The target is the growth inhibitor PemK, from an Actinomycetes bacterium.

Target sequence: MIPRTGEIWWVEYGQPHPQQPALQRPALVISPAEPETWSYENLVTIPFTKRNRNKFSEVQIDPSSDTGLSMTSWAQCELVRSMPSNSFLHRMGYIDSESWHRIRWTVQSFLDFD

Starting antibody Fv, with heavy (HC) and light (LC) chains each numbered sequentially: VH: QVQLQESGPGLVAPSQSLSITCTVSGFSLTQYDVNWVRQPPGKGLEWLGMILPNGRAKYNSALKSRLSISKDNSKSQVFLKMNSLHTDDTARYYCARNDYPIMLYWGQGTTLTVSS VL: DIVLTQSPASLSASVGETVTITCRASGNINTYLAWYQQKQGKSPQLLVYYASKLADGVPSRFSGSGSGTQYSLKINSLQPEDFGSYYCQHHLNLRLTFGGGTKLEIK

Co-folded model of the target and the binder:
Amino acid sequence: MIPRTGEIWWVEYGQPHPQQPALQRPALVISPAEPETWSYENLVTIPFTKRNRNKFSEVQIDPSSDTGLSMTSWAQCELVRSMPSNSFLHRMGYIDSESWHRIRWTVQSFLDFD
Amino acid sequence: QVQLQESGPGLVAPSQSLSITCTVSGFSLTQYDVNWVRQPPGKGLEWLGMILPNGRAKYNSALKSRLSISKDNSKSQVFLKMNSLHTDDTARYYCARNDYPIMLYWGQGTTLTVSS
Amino acid sequence: DIVLTQSPASLSASVGETVTITCRASGNINTYLAWYQQKQGKSPQLLVYYASKLADGVPSRFSGSGSGTQYSLKINSLQPEDFGSYYCQHHLNLRLTFGGGTKLEIK
């Protein structure tokens, strides 16, 4: 399966510290994934956390069968990051429209393309 | 309880500058956008701009050259400045908190009259 | 910037009638649209967001619809408290732009 825009995947982010296990997180795919225009070598992600840090930059996503999230999570919009396609382990689900809109708004606030 | 309160000069001469303060309570300016909206007498609402939690401001492009929006997070204040005033700038000026995607909490507004 | 064009600019109707107000966007706004009601002398109040979601406490006689560039607000069985001004507003690309408004008056 090829990760597509708006899908939530379980993603391998690597080891944050040599003494800690490799970090695996749910992540939202935000890059275009149309097969005719993209090689899928690298995809742009927003990772989720289950810690509520009460930050504007972290968008709350409630669990649902559509998202595949088992608990309330926060999309960490400041941590937009490109990940190689082999880091995508399995698809969990897809983002709801309301959450997508808020994440898009929040990501735009960190990009200076006005 | 979330509250917003506008305060401004009331009456200003043409070609002068406007300075209006929005004082907020019940929430942090690091968590919510605050918007400025005006309404001329008998006319519709016009979005002027907003200040984002990170301190970036966005403006109505038609008015951008005359507007400046800033804030002081520690004083819970948002500032609207507009220069080169015309009589057409006569309006009620509101600040409103954006609970994306909606402006749920509004101030009462303060009236500005631009007259000689 | 996206321009919102509301029609009609004013509308007269009787209690019990059904009315429809429209909002046309100059470009695709993908349902990033809200409707507000403003009574004379009051601040605007939210009715609908994301084109079709009713805000908490809004009577079910209000409904929003639309996609792309064409949106509408429908009020079934008008009540005396529904008279006032109505504004559409988009919330896309870090912009919050209002339509010109529709004044709804009792006939």

Every structure and outcome here is a computational prediction, not a laboratory measurement.

## Trial 1: HC 101 and LC 92

HC P101→F / LC L92→G was predicted to improve binding. In CDR-H3, the proline had made no steady contact, whereas phenylalanine lay against H101, R102 and W105 on a target helix, a surface well suited to an aromatic ring. Neighboring HC Y100 traded target H101 for V59, and in CDR-L3 the backbone of LC G92 hydrogen-bonded to target R104 and Q108. The pair was carried forward in the parent sequence.

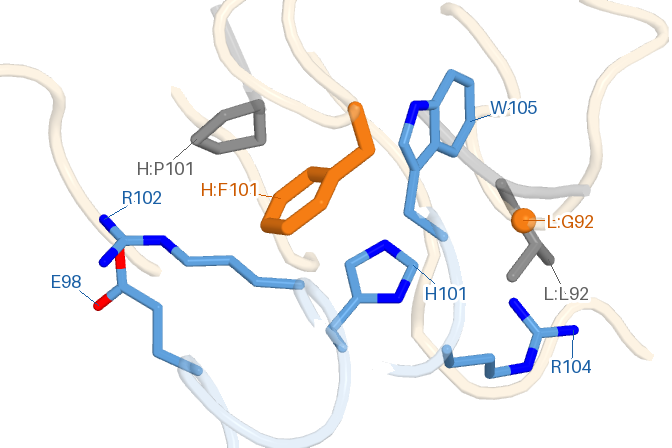
HC P101→F / LC L92→G near target H101, R102, R104 and W105, with old side chains gray, new ones orange and target residues blue. Throughout, dashed lines are the polar contacts of just the one model drawn; the text goes by what most predictions agree on, which may be fewer bonds.

## Trial 2: HC 101 and LC 92

HC F101→L / LC G92→L was computed to be unfavorable. HC L101 reached only target W105, and HC Y100 lost its contact with target V59 and its backbone hydrogen bond to W105. LC L92 kept both backbone hydrogen bonds, so these did not require glycine. The missing ring was therefore the likelier cause.

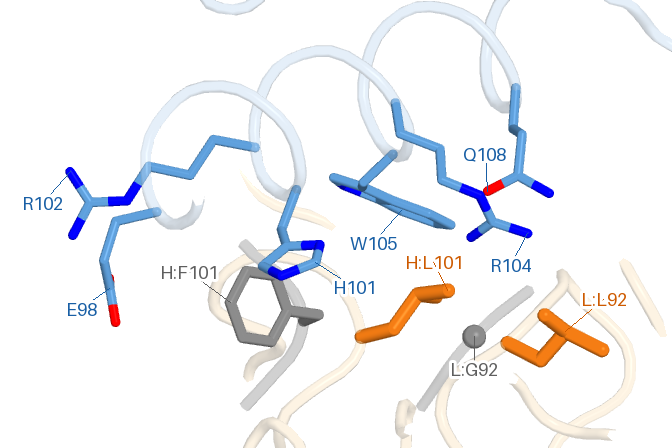
HC F101→L / LC G92→L beside target H101, R102, R104, W105 and Q108.

## Trial 3: HC 101 and LC 53

HC F101→L / LC K53→L gave a large predicted loss. No reliable complex emerged, leaving no new contacts to inspect. LC K53 in CDR-L2 had no steady partner in the parent sequence, but it had paired with target E98 at the start, so losing its charge may have compounded the loss of the ring.

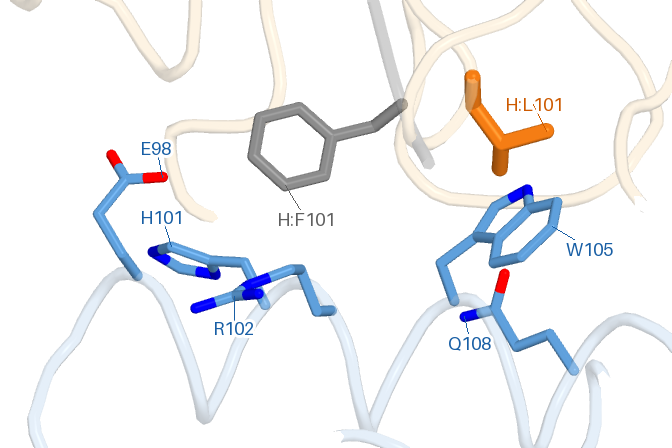
HC F101→L with target H101, R102 and W105.

## Trial 4: HC 30, HC 101 and LC 93

HC T30→V / HC F101→P / LC N93→A was expected to hurt. HC 30 and LC 93 only grazed the target before and after. Proline at HC 101, like leucine, touched target W105 but missed H101 and R102, and HC Y100 lost the same contacts as in trial 2. This again suggested that the phenylalanine also helped position its neighbor.

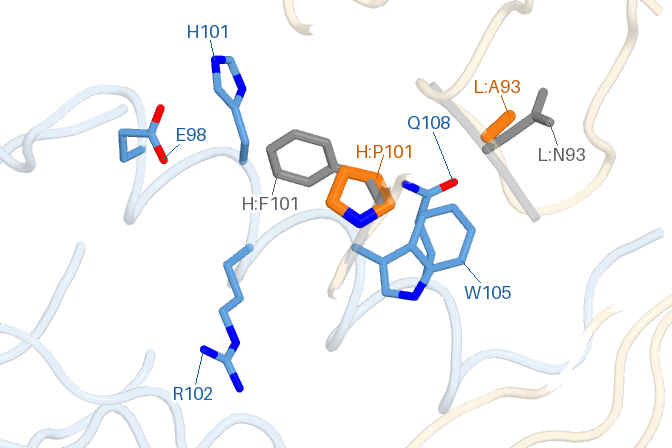
HC F101→P / LC N93→A among target H101, R102, W105 and Q108.

## Trial 5: HC 53

HC P53→I was predicted to impair binding. Both residues rested against F56 in a target loop, but the hydrogen bond from HC Q31 to the backbone of target N54 disappeared, as did the contact between HC Y100 and target V59. Proline's compact, rigid ring may have held CDR-H2 in a shape that isoleucine could not maintain.

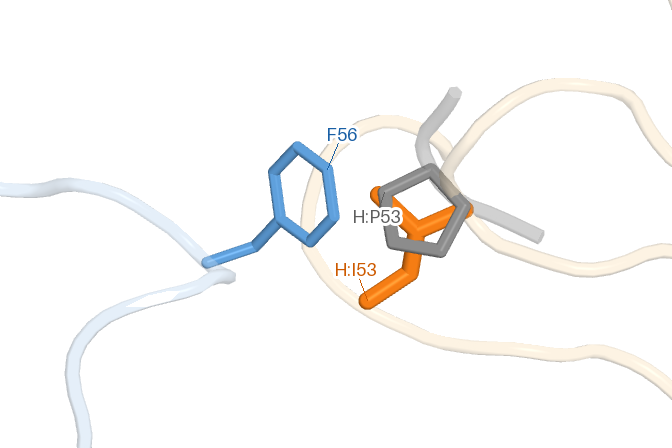
HC P53→I next to target F56.

## Trial 6: HC 100 and LC 92

HC Y100→Q / LC G92→W produced a predicted loss. The tyrosine had spanned target V59, R102 and W105, while glutamine retained only R102. LC W92 added contact with target R104, and LC K53 regained its salt bridge to target E98, although LC Y49 let go of that residue. Glutamine probably offered too little nonpolar surface to replace the ring.

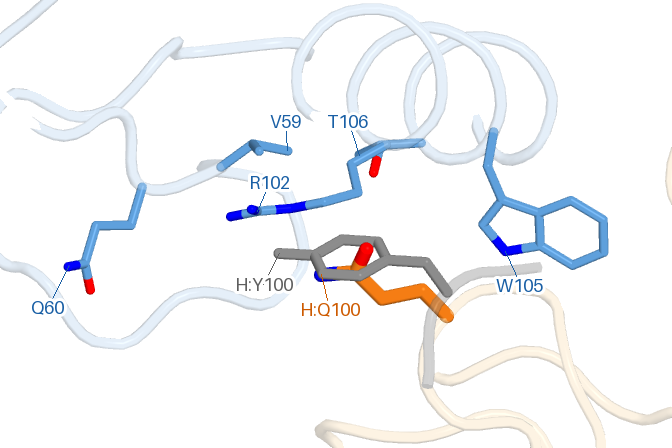
HC Y100→Q with target V59, R102 and W105.

## Trial 7: LC 32 and LC 94

LC Y32→T / LC L94→T was computed to be unfavorable. In CDR-L1, the tyrosine had covered target H101 and R104, but threonine merely brushed R104. LC T94 kept target W105 and lost Q108. Both shorter side chains gave up contact with the helix, and this trial alone could not separate their effects.

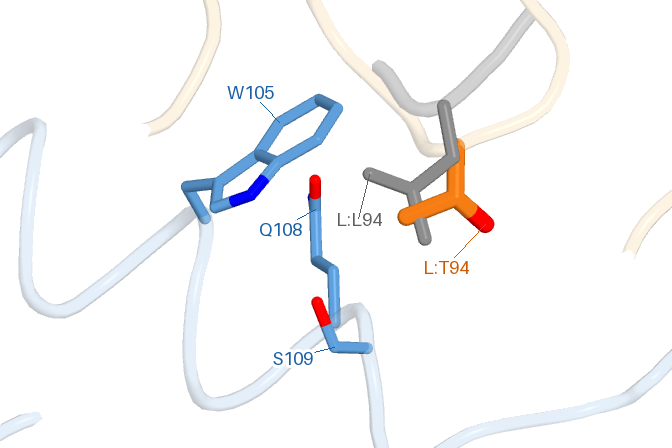
LC L94→T facing target W105, Q108 and S109.

## Trial 8: HC 100 and LC 94

HC Y100→R / LC L94→F was predicted to impair binding severely, and the antibody could not be placed with confidence. Arginine may have brought a positive charge too near target R102, or phenylalanine may have crowded target W105 and Q108, where leucine had fitted.

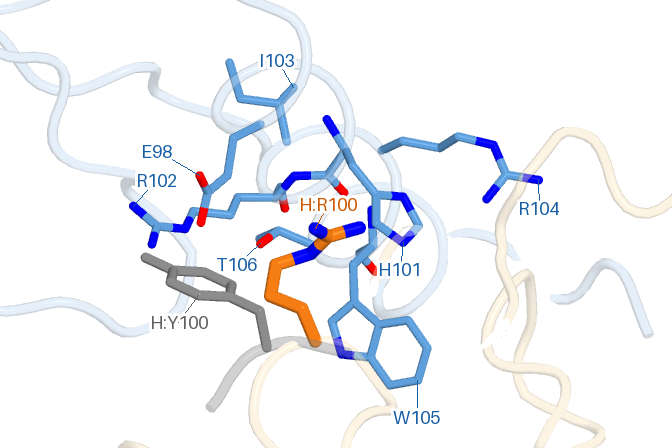
HC Y100→R, laid onto the parent sequence's pose, near target H101, R102 and W105.

## Trial 9: LC 92 and LC 94

LC G92→Y / LC L94→T was computed to be neutral and was not kept. LC Y92 preserved the backbone hydrogen bond to target R104, though not to Q108, and LC T94 this time touched both W105 and Q108. Since threonine was tolerated here, the loss in trial 7 more likely came from LC Y32→T.

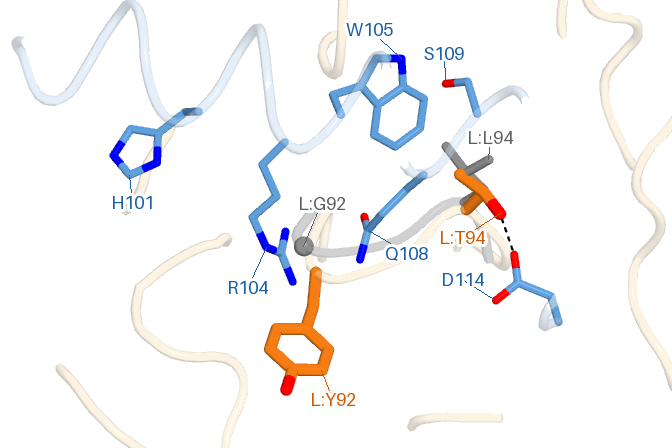
LC G92→Y / LC L94→T alongside target R104, W105 and Q108.

## Trial 10: LC 93

LC N93→I alone caused a large predicted loss, with no dependable binding pose. The asparagine had only skimmed target W105 and Q108, so its contacts did not explain the result. Alanine had still allowed a complex in trial 4; the bulkier, β-branched isoleucine may have distorted CDR-L3.

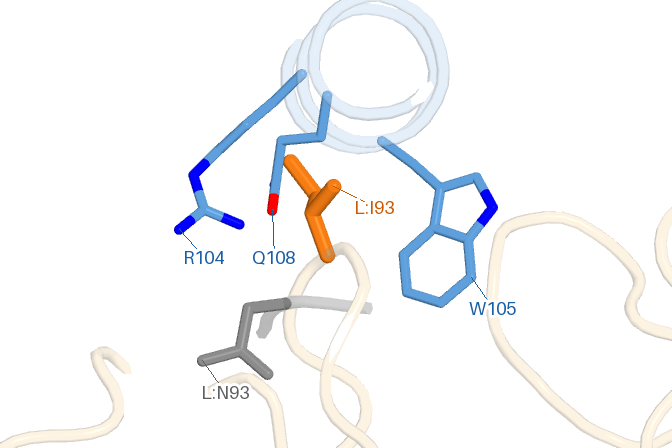
LC N93→I, overlaid on the parent sequence's pose, with target R104, W105 and Q108.

## Trial 11: HC 31 and LC 32

HC Q31→N / LC Y32→F left predicted binding about the same, and the parent sequence stayed. The shorter asparagine in CDR-H1 lost hydrogen bonds to the backbone of target N54 and F56, apparently at little cost. LC F32 still covered target H101 and R104, suggesting that the ring mattered more than the hydroxyl.

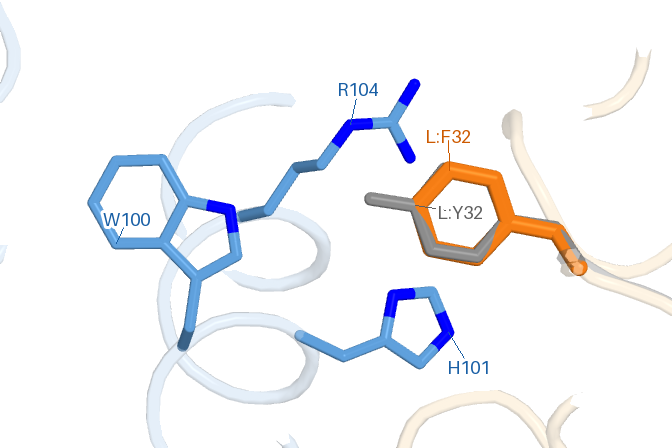
LC Y32→F beside target H101 and R104.

## Trial 12: HC 53

HC P53→E was computed to be strongly unfavorable, yielding no credible complex. Glutamate removed proline's constraint, as isoleucine had, and also introduced a charge where the proline had met target F56. The cost of burying a carboxylate there could explain the larger loss.

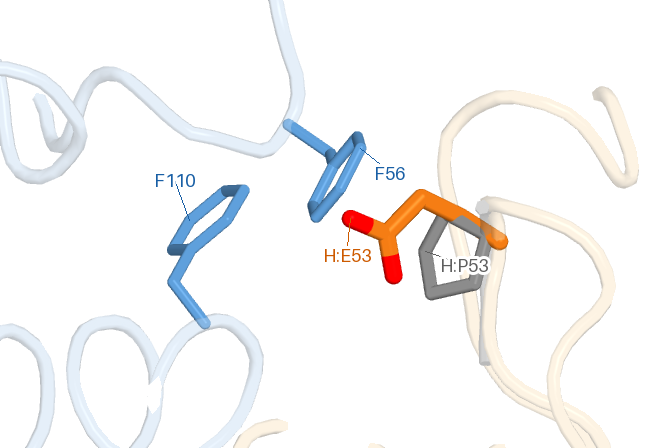
HC P53→E, superimposed on the parent sequence's pose, near target F56 and F110.

## Trial 13: LC 50

LC Y50→L brought a predicted gain and joined the parent sequence. The tyrosine in CDR-L2 had leaned on target S97, whereas leucine met H101, a helical turn further along. The smaller nonpolar side chain may have fitted better beside this histidine, which HC F101 and LC Y32 already flanked.

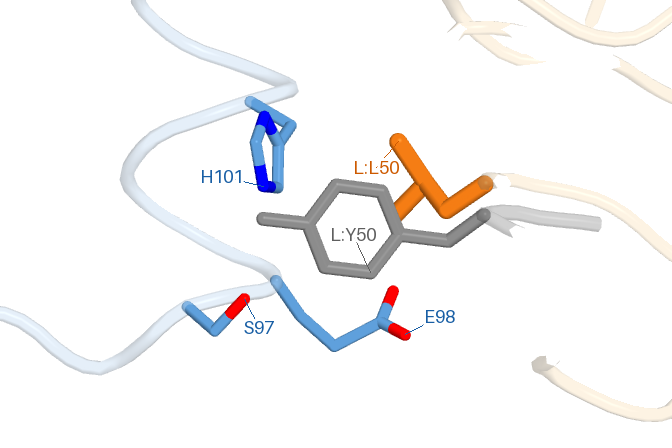
LC Y50→L with target S97, E98 and H101.

## Trial 14: HC 52, HC 54 and HC 103

HC L52→N / HC N54→L / HC M103→I was expected to help, and all three mutations were retained. In CDR-H2, HC L52 had simply rested against target S109, while asparagine hydrogen-bonded to both its side chain and backbone. HC N54 had made only glancing contacts, while leucine nestled against target F56 and F110. HC 103 made no steady contact in either form.

Elsewhere, HC R56 lost its salt bridge to target D112 but gained a hydrogen bond to the F110 backbone, and LC H91 gained one to target H101 as LC Y32 lost its own. Matching polar with polar and nonpolar with nonpolar plausibly drove the gain, though no mutation was tested alone.

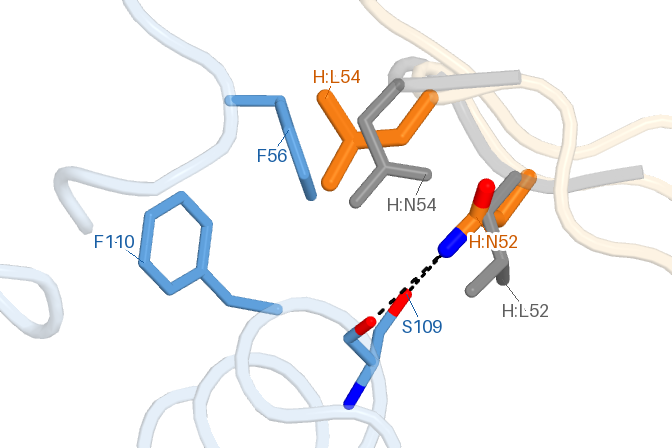
HC L52→N / HC N54→L against target F56, S109 and F110.

## Trial 15: LC 30

LC N30→E made no appreciable difference to predicted binding and was not adopted. The CDR-L1 asparagine had no steady contact, and glutamate only grazed target R104. An opposite charge at the rim, without a salt bridge, seemed to add little.

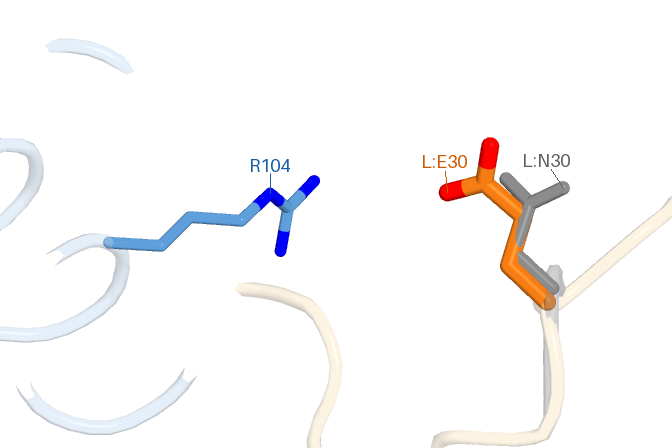
LC N30→E near target R104.

## The resulting design

The best design combined the mutations from trials 1, 13 and 14. It had a confidently modelled interface and a large predicted gain over the start.

Final sequence: VH: QVQLQESGPGLVAPSQSLSITCTVSGFSLTQYDVNWVRQPPGKGLEWLGMINPLGRAKYNSALKSRLSISKDNSKSQVFLKMNSLHTDDTARYYCARNDYFIILYWGQGTTLTVSS VL: DIVLTQSPASLSASVGETVTITCRASGNINTYLAWYQQKQGKSPQLLVYLASKLADGVPSRFSGSGSGTQYSLKINSLQPEDFGSYYCQHHGNLRLTFGGGTKLEIK

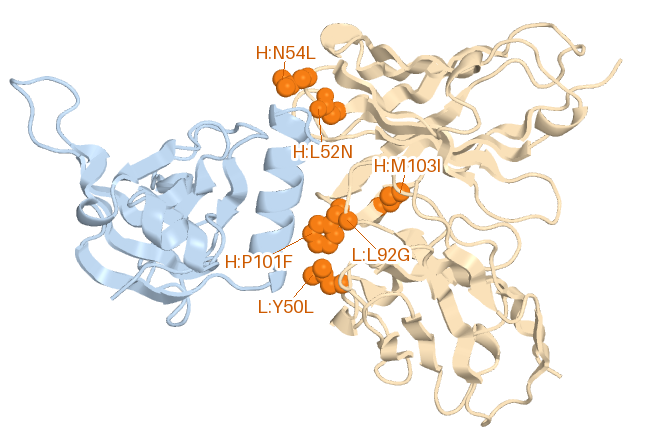
The whole final complex, with the target pale blue, the binder pale orange and side chains that differ from the start as orange spheres.

## What PemK asks of a binder

The predictions favored broad coverage of the target helix around H101, R102, R104 and W105, with aromatic rings at HC 100, HC 101 and LC 32 and leucine at LC 50. HC D33, HC M50 and LC L96 also surrounded target W105, although they were never varied. LC 92 bonded through its backbone and accepted tyrosine in a variant with threonine at LC 94.

In CDR-H2, the favored pattern was a hydrogen-bonding residue at HC 52 for target S109, proline at HC 53, and a nonpolar residue at HC 54 for target F56 and F110. At the edges of the final model, LC K53, HC K58 and LC R95 paired with target E98, D112 and D114, respectively.

The predictions argued against isoleucine or glutamate at HC 53 and isoleucine at LC 93. They also disfavored every variant that removed a ring from HC 100, HC 101 or LC 32, although each of those carried other mutations too.